Side-chain swaps in a minibinder against a bacterial EndoU protein

Our target is a bacterial EndoU nuclease domain-containing protein from Cyanobacteriota.

Target sequence: MRSPLLPTATLATNLSSSPNSIIFSLSMQSSSSGSPGSSNHLPSELQEKILYGERRPPNSNRIVGAHSPQIKTDPNFTVRVINNNSDGTTFVESIKQFPDGSFSRPKKSTLAPDSWSNAKIIDVTNQVAKTPTVHTRSSDGVTFHRETVDGVEWLVIKDAAGSIESSYPTGGNPITF

Starting binder sequence: MKKKKYIFTEEEKKELEKAEKEALAQIKNPKKRKALRKHIRELIDSGFYSIKEIFQWLPQLLLRVLSQ

In silico complex, binder last:
Amino acid sequence: MRSPLLPTATLATNLSSSPNSIIFSLSMQSSSSGSPGSSNHLPSELQEKILYGERRPPNSNRIVGAHSPQIKTDPNFTVRVINNNSDGTTFVESIKQFPDGSFSRPKKSTLAPDSWSNAKIIDVTNQVAKTPTVHTRSSDGVTFHRETVDGVEWLVIKDAAGSIESSYPTGGNPITF
Amino acid sequence: MKKKKYIFTEEEKKELEKAEKEALAQIKNPKKRKALRKHIRELIDSGFYSIKEIFQWLPQLLLRVLSQ
Repeated sequence: MRSPLLPTATLATNLSSSPNSIIFSLSMQSSSSGSPGSSNHLPSELQEKILYGERRPPNSNRIVGAHSPQIKTDPNFTVRVINNNSDGTTFVESIKQFPDGSFSRPKKSTLAPDSWSNAKIIDVTNQVAKTPTVHTRSSDGVTFHRETVDGVEWLVIKDAAGSIESSYPTGGNPITF
Repeated sequence: MKKKKYIFTEEEKKELEKAEKEALAQIKNPKKRKALRKHIRELIDSGFYSIKEIFQWLPQLLLRVLSQ
């Protein structure tokens, strides 16, 4: 059993609020789903984590991830904008309401630009994940991948087995290794 | 023990309790009221949020609960 690294990405589920979002997501899945059993698609749970956050640990009051700009209008999120970054990303603090009616603690995260669809965020995740490793953390073998896409510095973190663990915009605040 | 950034004065505690009571009084559904009360208590008791930050969150959380 491998331990995933620090989960810096959190996900929230807000896919039920828009039929057009479902259709848009299917078109992204079509571009990557032409190969049954293919290993180059993101698991749906990871996509949810990146976009809308993941409750971690289960049944806790904490989330990880949640980088979709759509959380600002998602009925399960209450969002406070801290800063609109010069690269078009937004630094926010958000509270997610879970299906059991309880609330997460406020979580700071950087959201992709408002113009980026969920599908674009996933596409950028896959693109950045293919770039050369810029750093390997010696303690656990995690690799860091970084690329500026449409003026936004984007970071992807892989575990030692090469699986994507986190994907998010840096907001112009680069990680130092 | 834990490093808290904010320790509220007695006057601030009274102000926070009044605001909490006023917000919860607007919620008729007991399950929703209990969930919001628990969350407000976590915000206040953690010591990680200033009184200004808590007062910024309260009306937004109340509006979300009332819109459900």

Every structure and effect here comes from computation, and none from experiment.

With p.Phe48Glu + p.Ser67Met in the binder, affinity for the target will probably increase. In a binder loop, Phe48 rests against the target's Arg105, and glutamate turns that contact into a salt bridge. Position 67, in helix 3, has no lasting contact before or after. The charge pair is the likelier explanation, although the swaps come together. We keep both, and this variant becomes our reference, the design we build on and compare against.

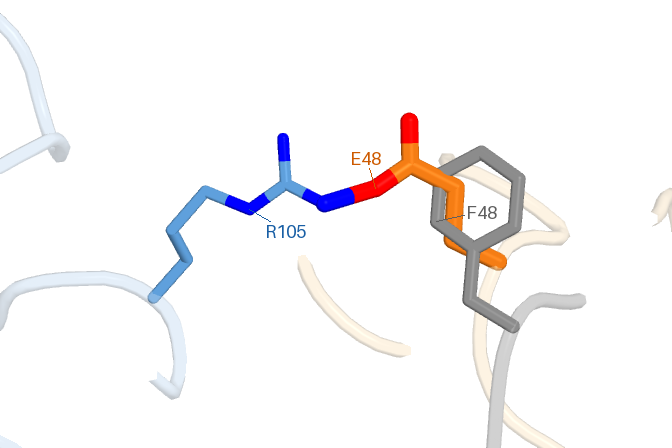
Here is p.Phe48Glu beside target Arg105, with the old side chain gray, the new one orange and the target blue. Here and below, any dashes link polar atoms that lie close in one sampled model; the text counts only contacts that most of the models share.

We annotate p.Glu53Ala as strongly affinity-reducing in the prediction. Glu53, in helix 3, has no stable partner on the target in the reference, yet with alanine the binder cannot be placed reliably. The contacts do not explain this, and we keep glutamate.

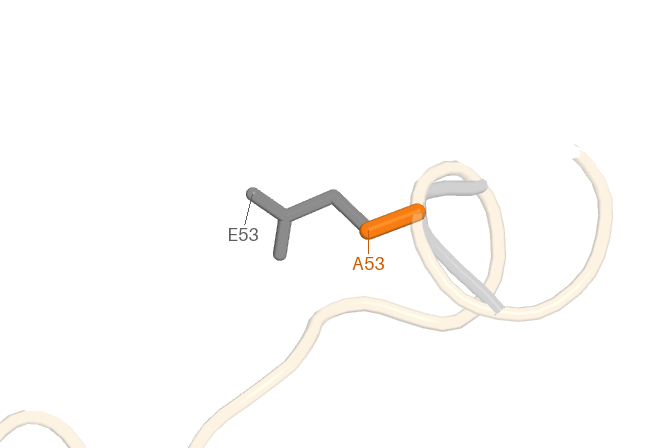
The p.Glu53Ala swap is overlaid on the reference pose, with no target residue near enough to draw.

The predicted affinity class for p.Ala35Glu + p.Leu43Phe is severely compromised. Both positions are in helix 2, where Ala35 grazes the target's Gly101 and Phe103, and Leu43 lies against its Pro106. The variant has no dependable binding geometry. The added charge or the bulkier ring may fit poorly, but we cannot separate them.

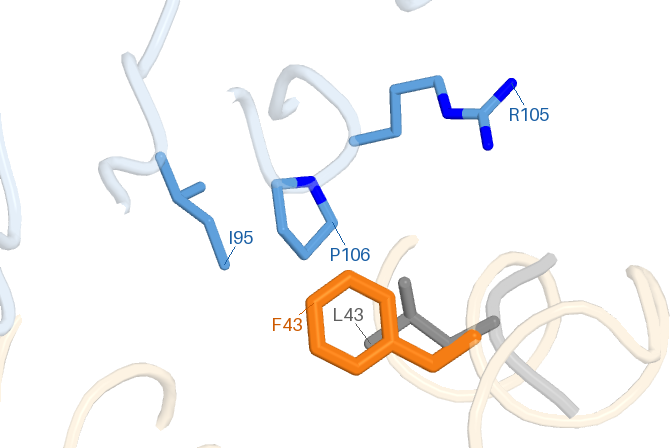
We see p.Leu43Phe on the reference pose, near target Ile95, Arg105 and Pro106.

With p.Tyr49Ile + p.Trp57Tyr, affinity will probably fall sharply. The binder's loop residue Tyr49 hydrogen-bonds to target Arg105 and leans on Pro106. Trp57, in helix 3, spreads across the target's strand residues Thr78, Arg80, Glu93, Ser94 and Ile95, and reaches Pro106 too. With both side chains smaller, no convincing complex emerges, and lost packing at either site could be responsible.

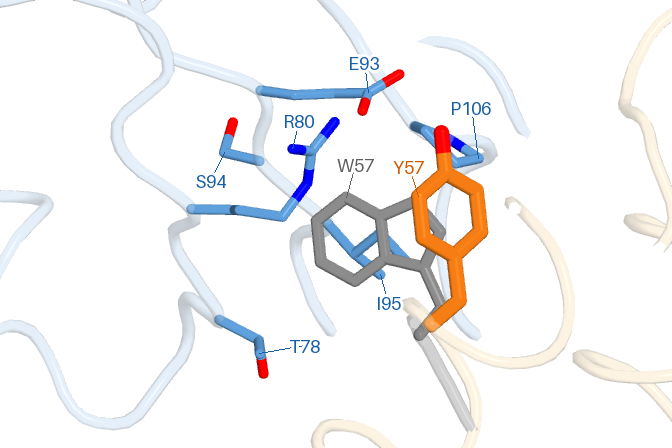
This overlay shows p.Trp57Tyr among target Thr78, Arg80, Glu93, Ser94, Ile95 and Pro106.

The computed annotation for p.Trp57Lys + p.Arg64Met is strongly affinity-reducing. Further along helix 3, Arg64 touches target Pro75 and hydrogen-bonds to the backbone of Pro75 and Phe77. Methionine's side chain cannot donate those bonds, and lysine replaces a broad ring with a flexible, charged chain. Either change might explain why the binder's position becomes uncertain.

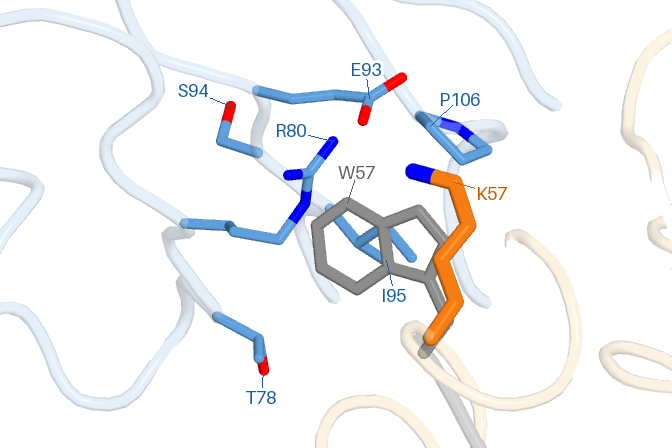
Here p.Trp57Lys is superimposed on the reference near target Thr78, Arg80, Glu93 and Ile95.

For p.Trp57Phe alone, predicted affinity is severely compromised. Phenylalanine is still aromatic, but the extensive fit of Trp57 gives way to a complex we cannot trust. This isolates position 57, and suggests that the target's strands need the larger surface of tryptophan's fused rings.

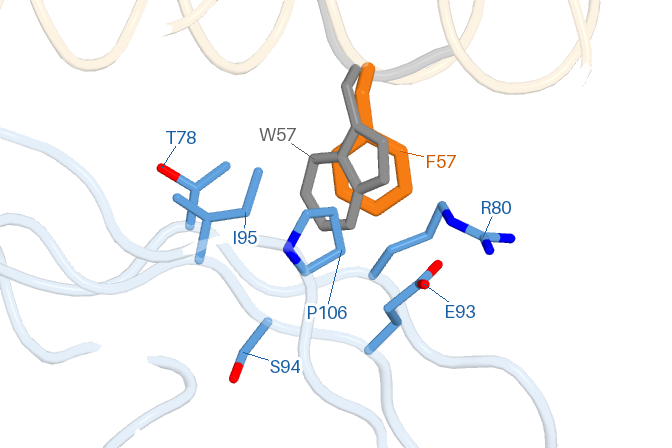
The overlay places p.Trp57Phe beside target Thr78, Arg80, Ile95 and Pro106.

If we make p.Leu61Ile, affinity will probably drop a long way. Leu61, in helix 3, sits against the target's hydrophobic Ile95 and Phe103, whereas the isoleucine variant has no clear docking position. The side chains are isomers, so shape probably matters: branching next to the backbone may spoil the fit or suit the helix less well.

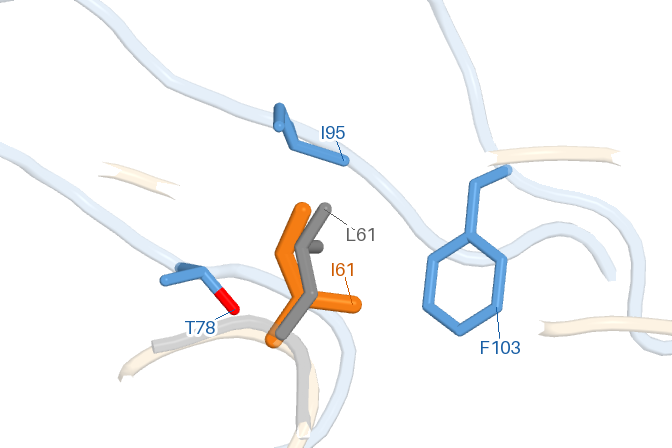
We see p.Leu61Ile with target Thr78, Ile95 and Phe103.

The prediction marks p.Ala35Ile as strongly affinity-reducing. Alanine only brushes the target loop at Gly101 and Phe103, and isoleucine leaves the binding arrangement unresolved. A bulky, branched hydrocarbon may be awkward beside that loop's backbone.

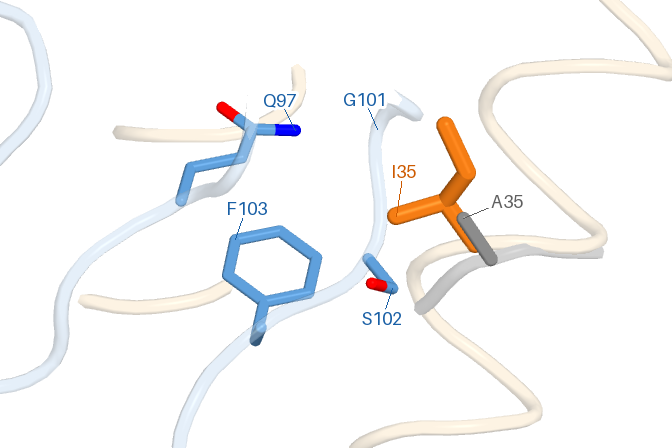
Here p.Ala35Ile is overlaid near target Gln97, Gly101, Ser102 and Phe103.

The expected affinity class for p.Glu42Leu is compromised. Glu42, in helix 2, hydrogen-bonds to the target's loop residue Asn61. Leucine has no polar group to offer, and the variant cannot be positioned with confidence. Hydrogen-bonding ability may therefore be useful here.

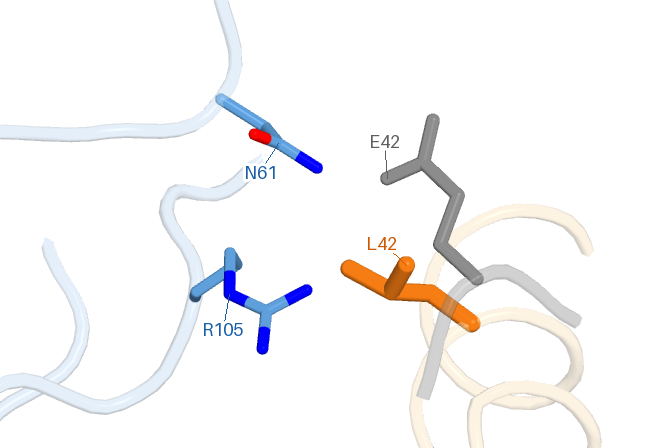
This view shows p.Glu42Leu with target Asn61 and Arg105.

With p.Glu48Phe, affinity will probably decrease greatly. Restoring the original ring removes the salt bridge to target Arg105 and leaves no reliable complex. Because the binder's Met67 stays in place, this supports a contribution from Glu48 itself. The starting design does dock with phenylalanine, however, so the contacts do not fully explain the size of the loss.

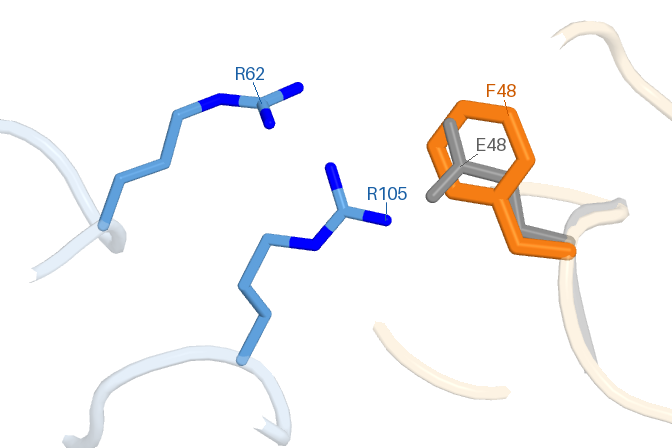
The p.Glu48Phe swap appears on the reference pose with target Arg62 and Arg105.

We annotate p.Ala35Asn as strongly affinity-enhancing in the prediction. Where alanine skims the target loop, asparagine settles against Gly101 and hydrogen-bonds to its backbone. Glycine has no side chain to shield that backbone, and a small, neutral amide seems well suited to reaching it. Isoleucine can offer no such bond, which may explain the contrast. This variant becomes the reference.

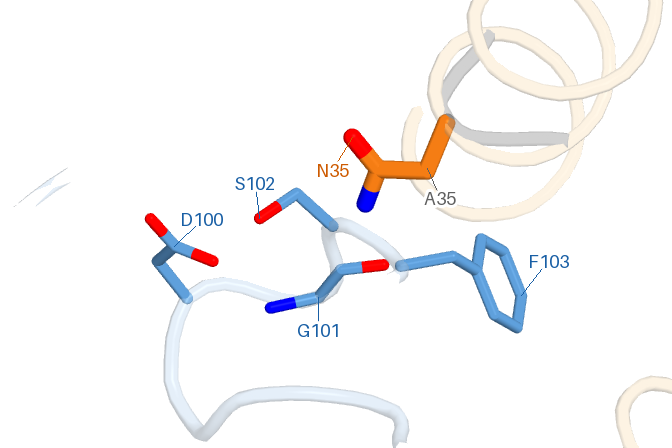
We see p.Ala35Asn near target Asp100, Gly101, Ser102 and Phe103, with the old binder laid onto the new pose.

On this reference, p.Trp57Phe falls in the severely compromised class for predicted affinity. Tryptophan covers the same target patch as before, and phenylalanine again leaves the docking uncertain. The new bond from binder Asn35 apparently cannot compensate for the smaller ring.

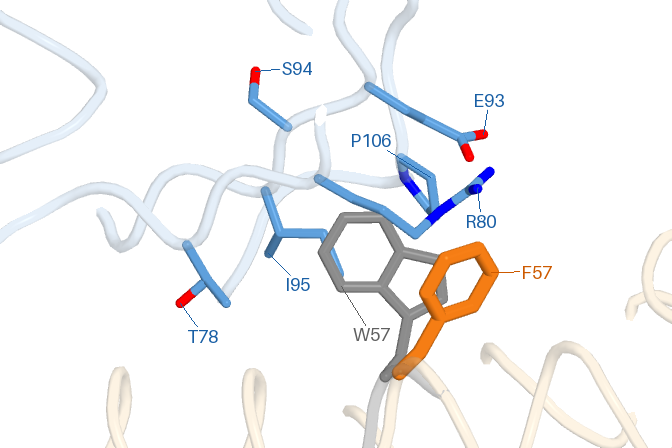
This overlay shows p.Trp57Phe against target Thr78, Arg80, Glu93, Ser94, Ile95 and Pro106.

In the event of p.Gln26Asp + p.His39Tyr, affinity will probably decrease steeply. Position 26, in helix 1, makes no persistent target contact with either residue. In helix 2, Tyr39 keeps histidine's contacts with target Ile95 and Phe103, and adds packing and a backbone hydrogen bond at Ser104. Those additions do not explain a loss. Aspartate may destabilize its helix, or tyrosine may introduce strain, and we carry neither forward.

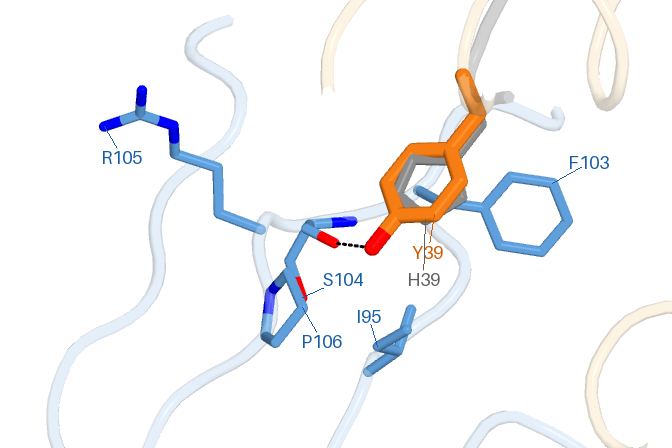
Here is p.His39Tyr with target Ile95, Phe103, Ser104, Arg105 and Pro106.

The modelled annotation for p.Tyr49Leu is strongly affinity-reducing. Leucine loses tyrosine's hydrogen bond to target Arg105 and hardly reaches Pro106. Aromatic rings often stack well against proline, so both the ring and its hydroxyl may contribute from this binder loop.

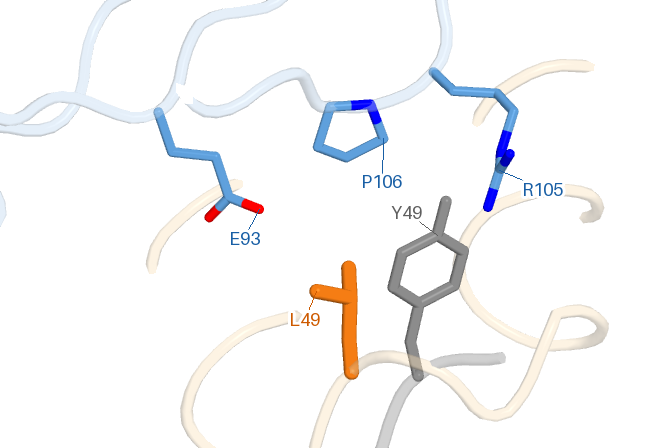
We see p.Tyr49Leu beside target Glu93, Arg105 and Pro106.

For p.Glu48Trp, the predicted affinity class is compromised. The salt bridge to target Arg105 disappears, and tryptophan finds no consistent contact in its place. Elsewhere, binder Arg64 loses its hydrogen bond to the backbone of target Pro75. As with phenylalanine, aromatic bulk seems a poor substitute for negative charge here.

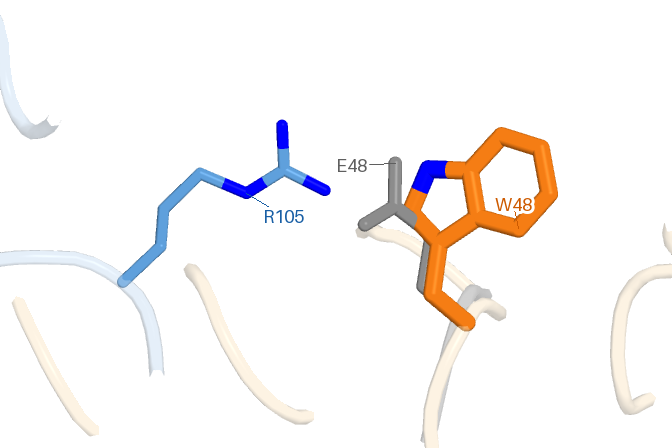
This view shows p.Glu48Trp and target Arg105.

With p.Asn35Gly + p.His39Met, affinity will probably decrease. Glycine gives up the backbone bond to target Gly101 and makes only glancing contact there and at Phe103. Methionine preserves histidine's packing against target Ile95 and Phe103. Other contacts shift: binder Glu42 gains a salt bridge to target Arg105, binder Tyr49 touches and hydrogen-bonds to target Glu93, and binder Trp57 loses touch with target Pro106. Losing asparagine is a plausible cause, but methionine may share the responsibility.

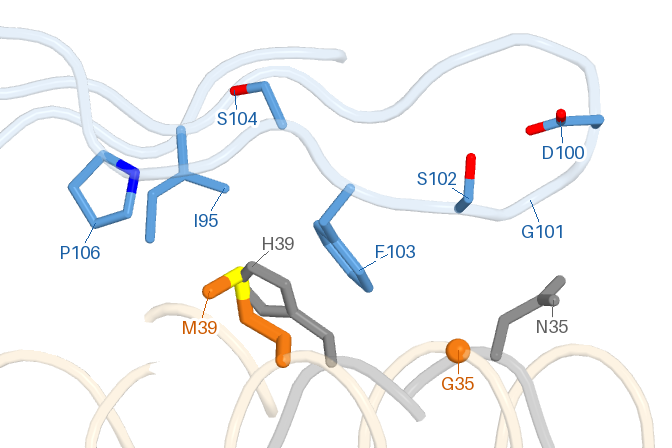
Here is p.Asn35Gly + p.His39Met near target Ile95, Gly101, Phe103 and Pro106.

The prediction marks p.Glu42Tyr as strongly affinity-enhancing. In the current reference, Glu42 has only a faint contact with target Asn61. Tyrosine instead lies against target Arg105 and hydrogen-bonds to it. A flat ring with a polar tip probably suits arginine in a way that leucine cannot. We take this variant as the reference.

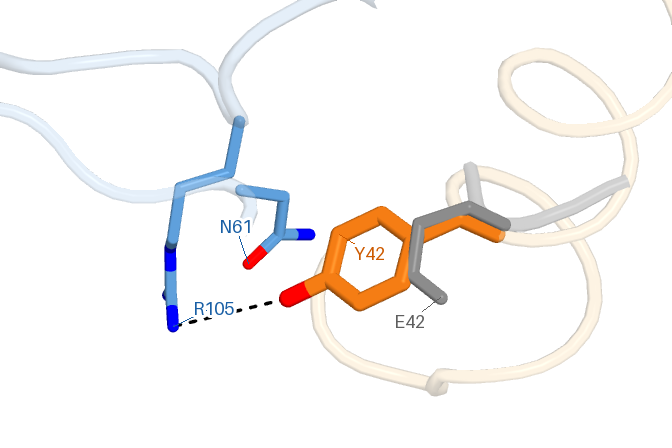
We see p.Glu42Tyr with target Asn61 and Arg105.

The computed affinity class for p.Glu53Ala + p.Trp57Phe is severely compromised. Alanine removes a negative charge close to the target's Glu93 and makes contact with its Arg80, while binder Gln60 gains a hydrogen bond to the backbone of target Val79. Phenylalanine retains most of tryptophan's partners but loses target Ser94. These contacts hardly account for so large a decline, but each swap is also predicted to be damaging alone on earlier references.

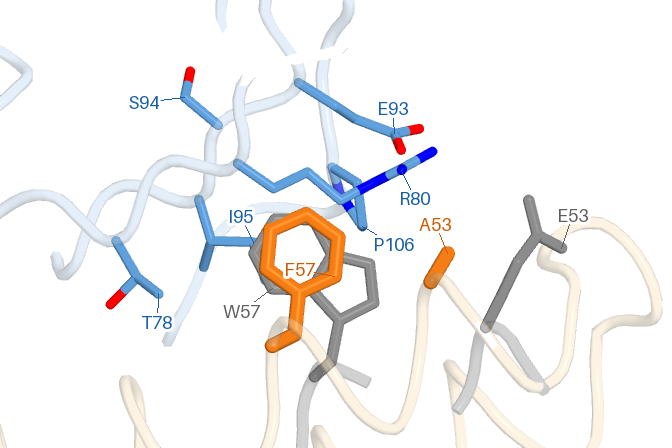
This view shows p.Glu53Ala + p.Trp57Phe with target Thr78, Arg80, Glu93, Ser94, Ile95 and Pro106.

The best design overall therefore carries p.Ala35Asn + p.Glu42Tyr + p.Phe48Glu + p.Ser67Met. It is predicted to bind far better than the starting design, and its interface is modelled with confidence.

Final binder sequence: MKKKKYIFTEEEKKELEKAEKEALAQIKNPKKRKNLRKHIRYLIDSGEYSIKEIFQWLPQLLLRVLMQ

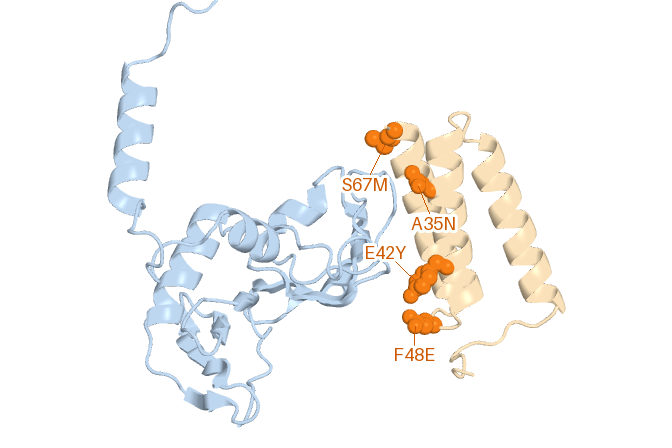
The whole final complex has the target in pale blue, the binder in pale orange and the changed side chains as orange spheres.

So what does this target want from a binder? The predictions favor a core with tryptophan at binder position 57, covering the target's strands, and leucine at 61, against its Ile95 and Phe103. Around the target's Arg105 and Pro106, they favor glutamate at 48 for charge pairing and tyrosines at 42 and 49 for aromatic packing with a polar tip, although Tyr49 shows only the packing in the final model. At 35 they favor asparagine, whose amide reaches the backbone of target Gly101.

The binder's His39, Leu43 and Arg64 look worth keeping, though we only see them changed in pairs of swaps. Its Gln56, Gln60 and Gln68 also contact the target but remain untested, and Met67 has no demonstrated role. The predictions argue against shrinking Trp57, putting isoleucine at 35 or 61, putting leucine at 42 or 49, and trading the charge at 48 for a ring. They also favor keeping Glu53 over alanine, even though it sits near a like charge on the target.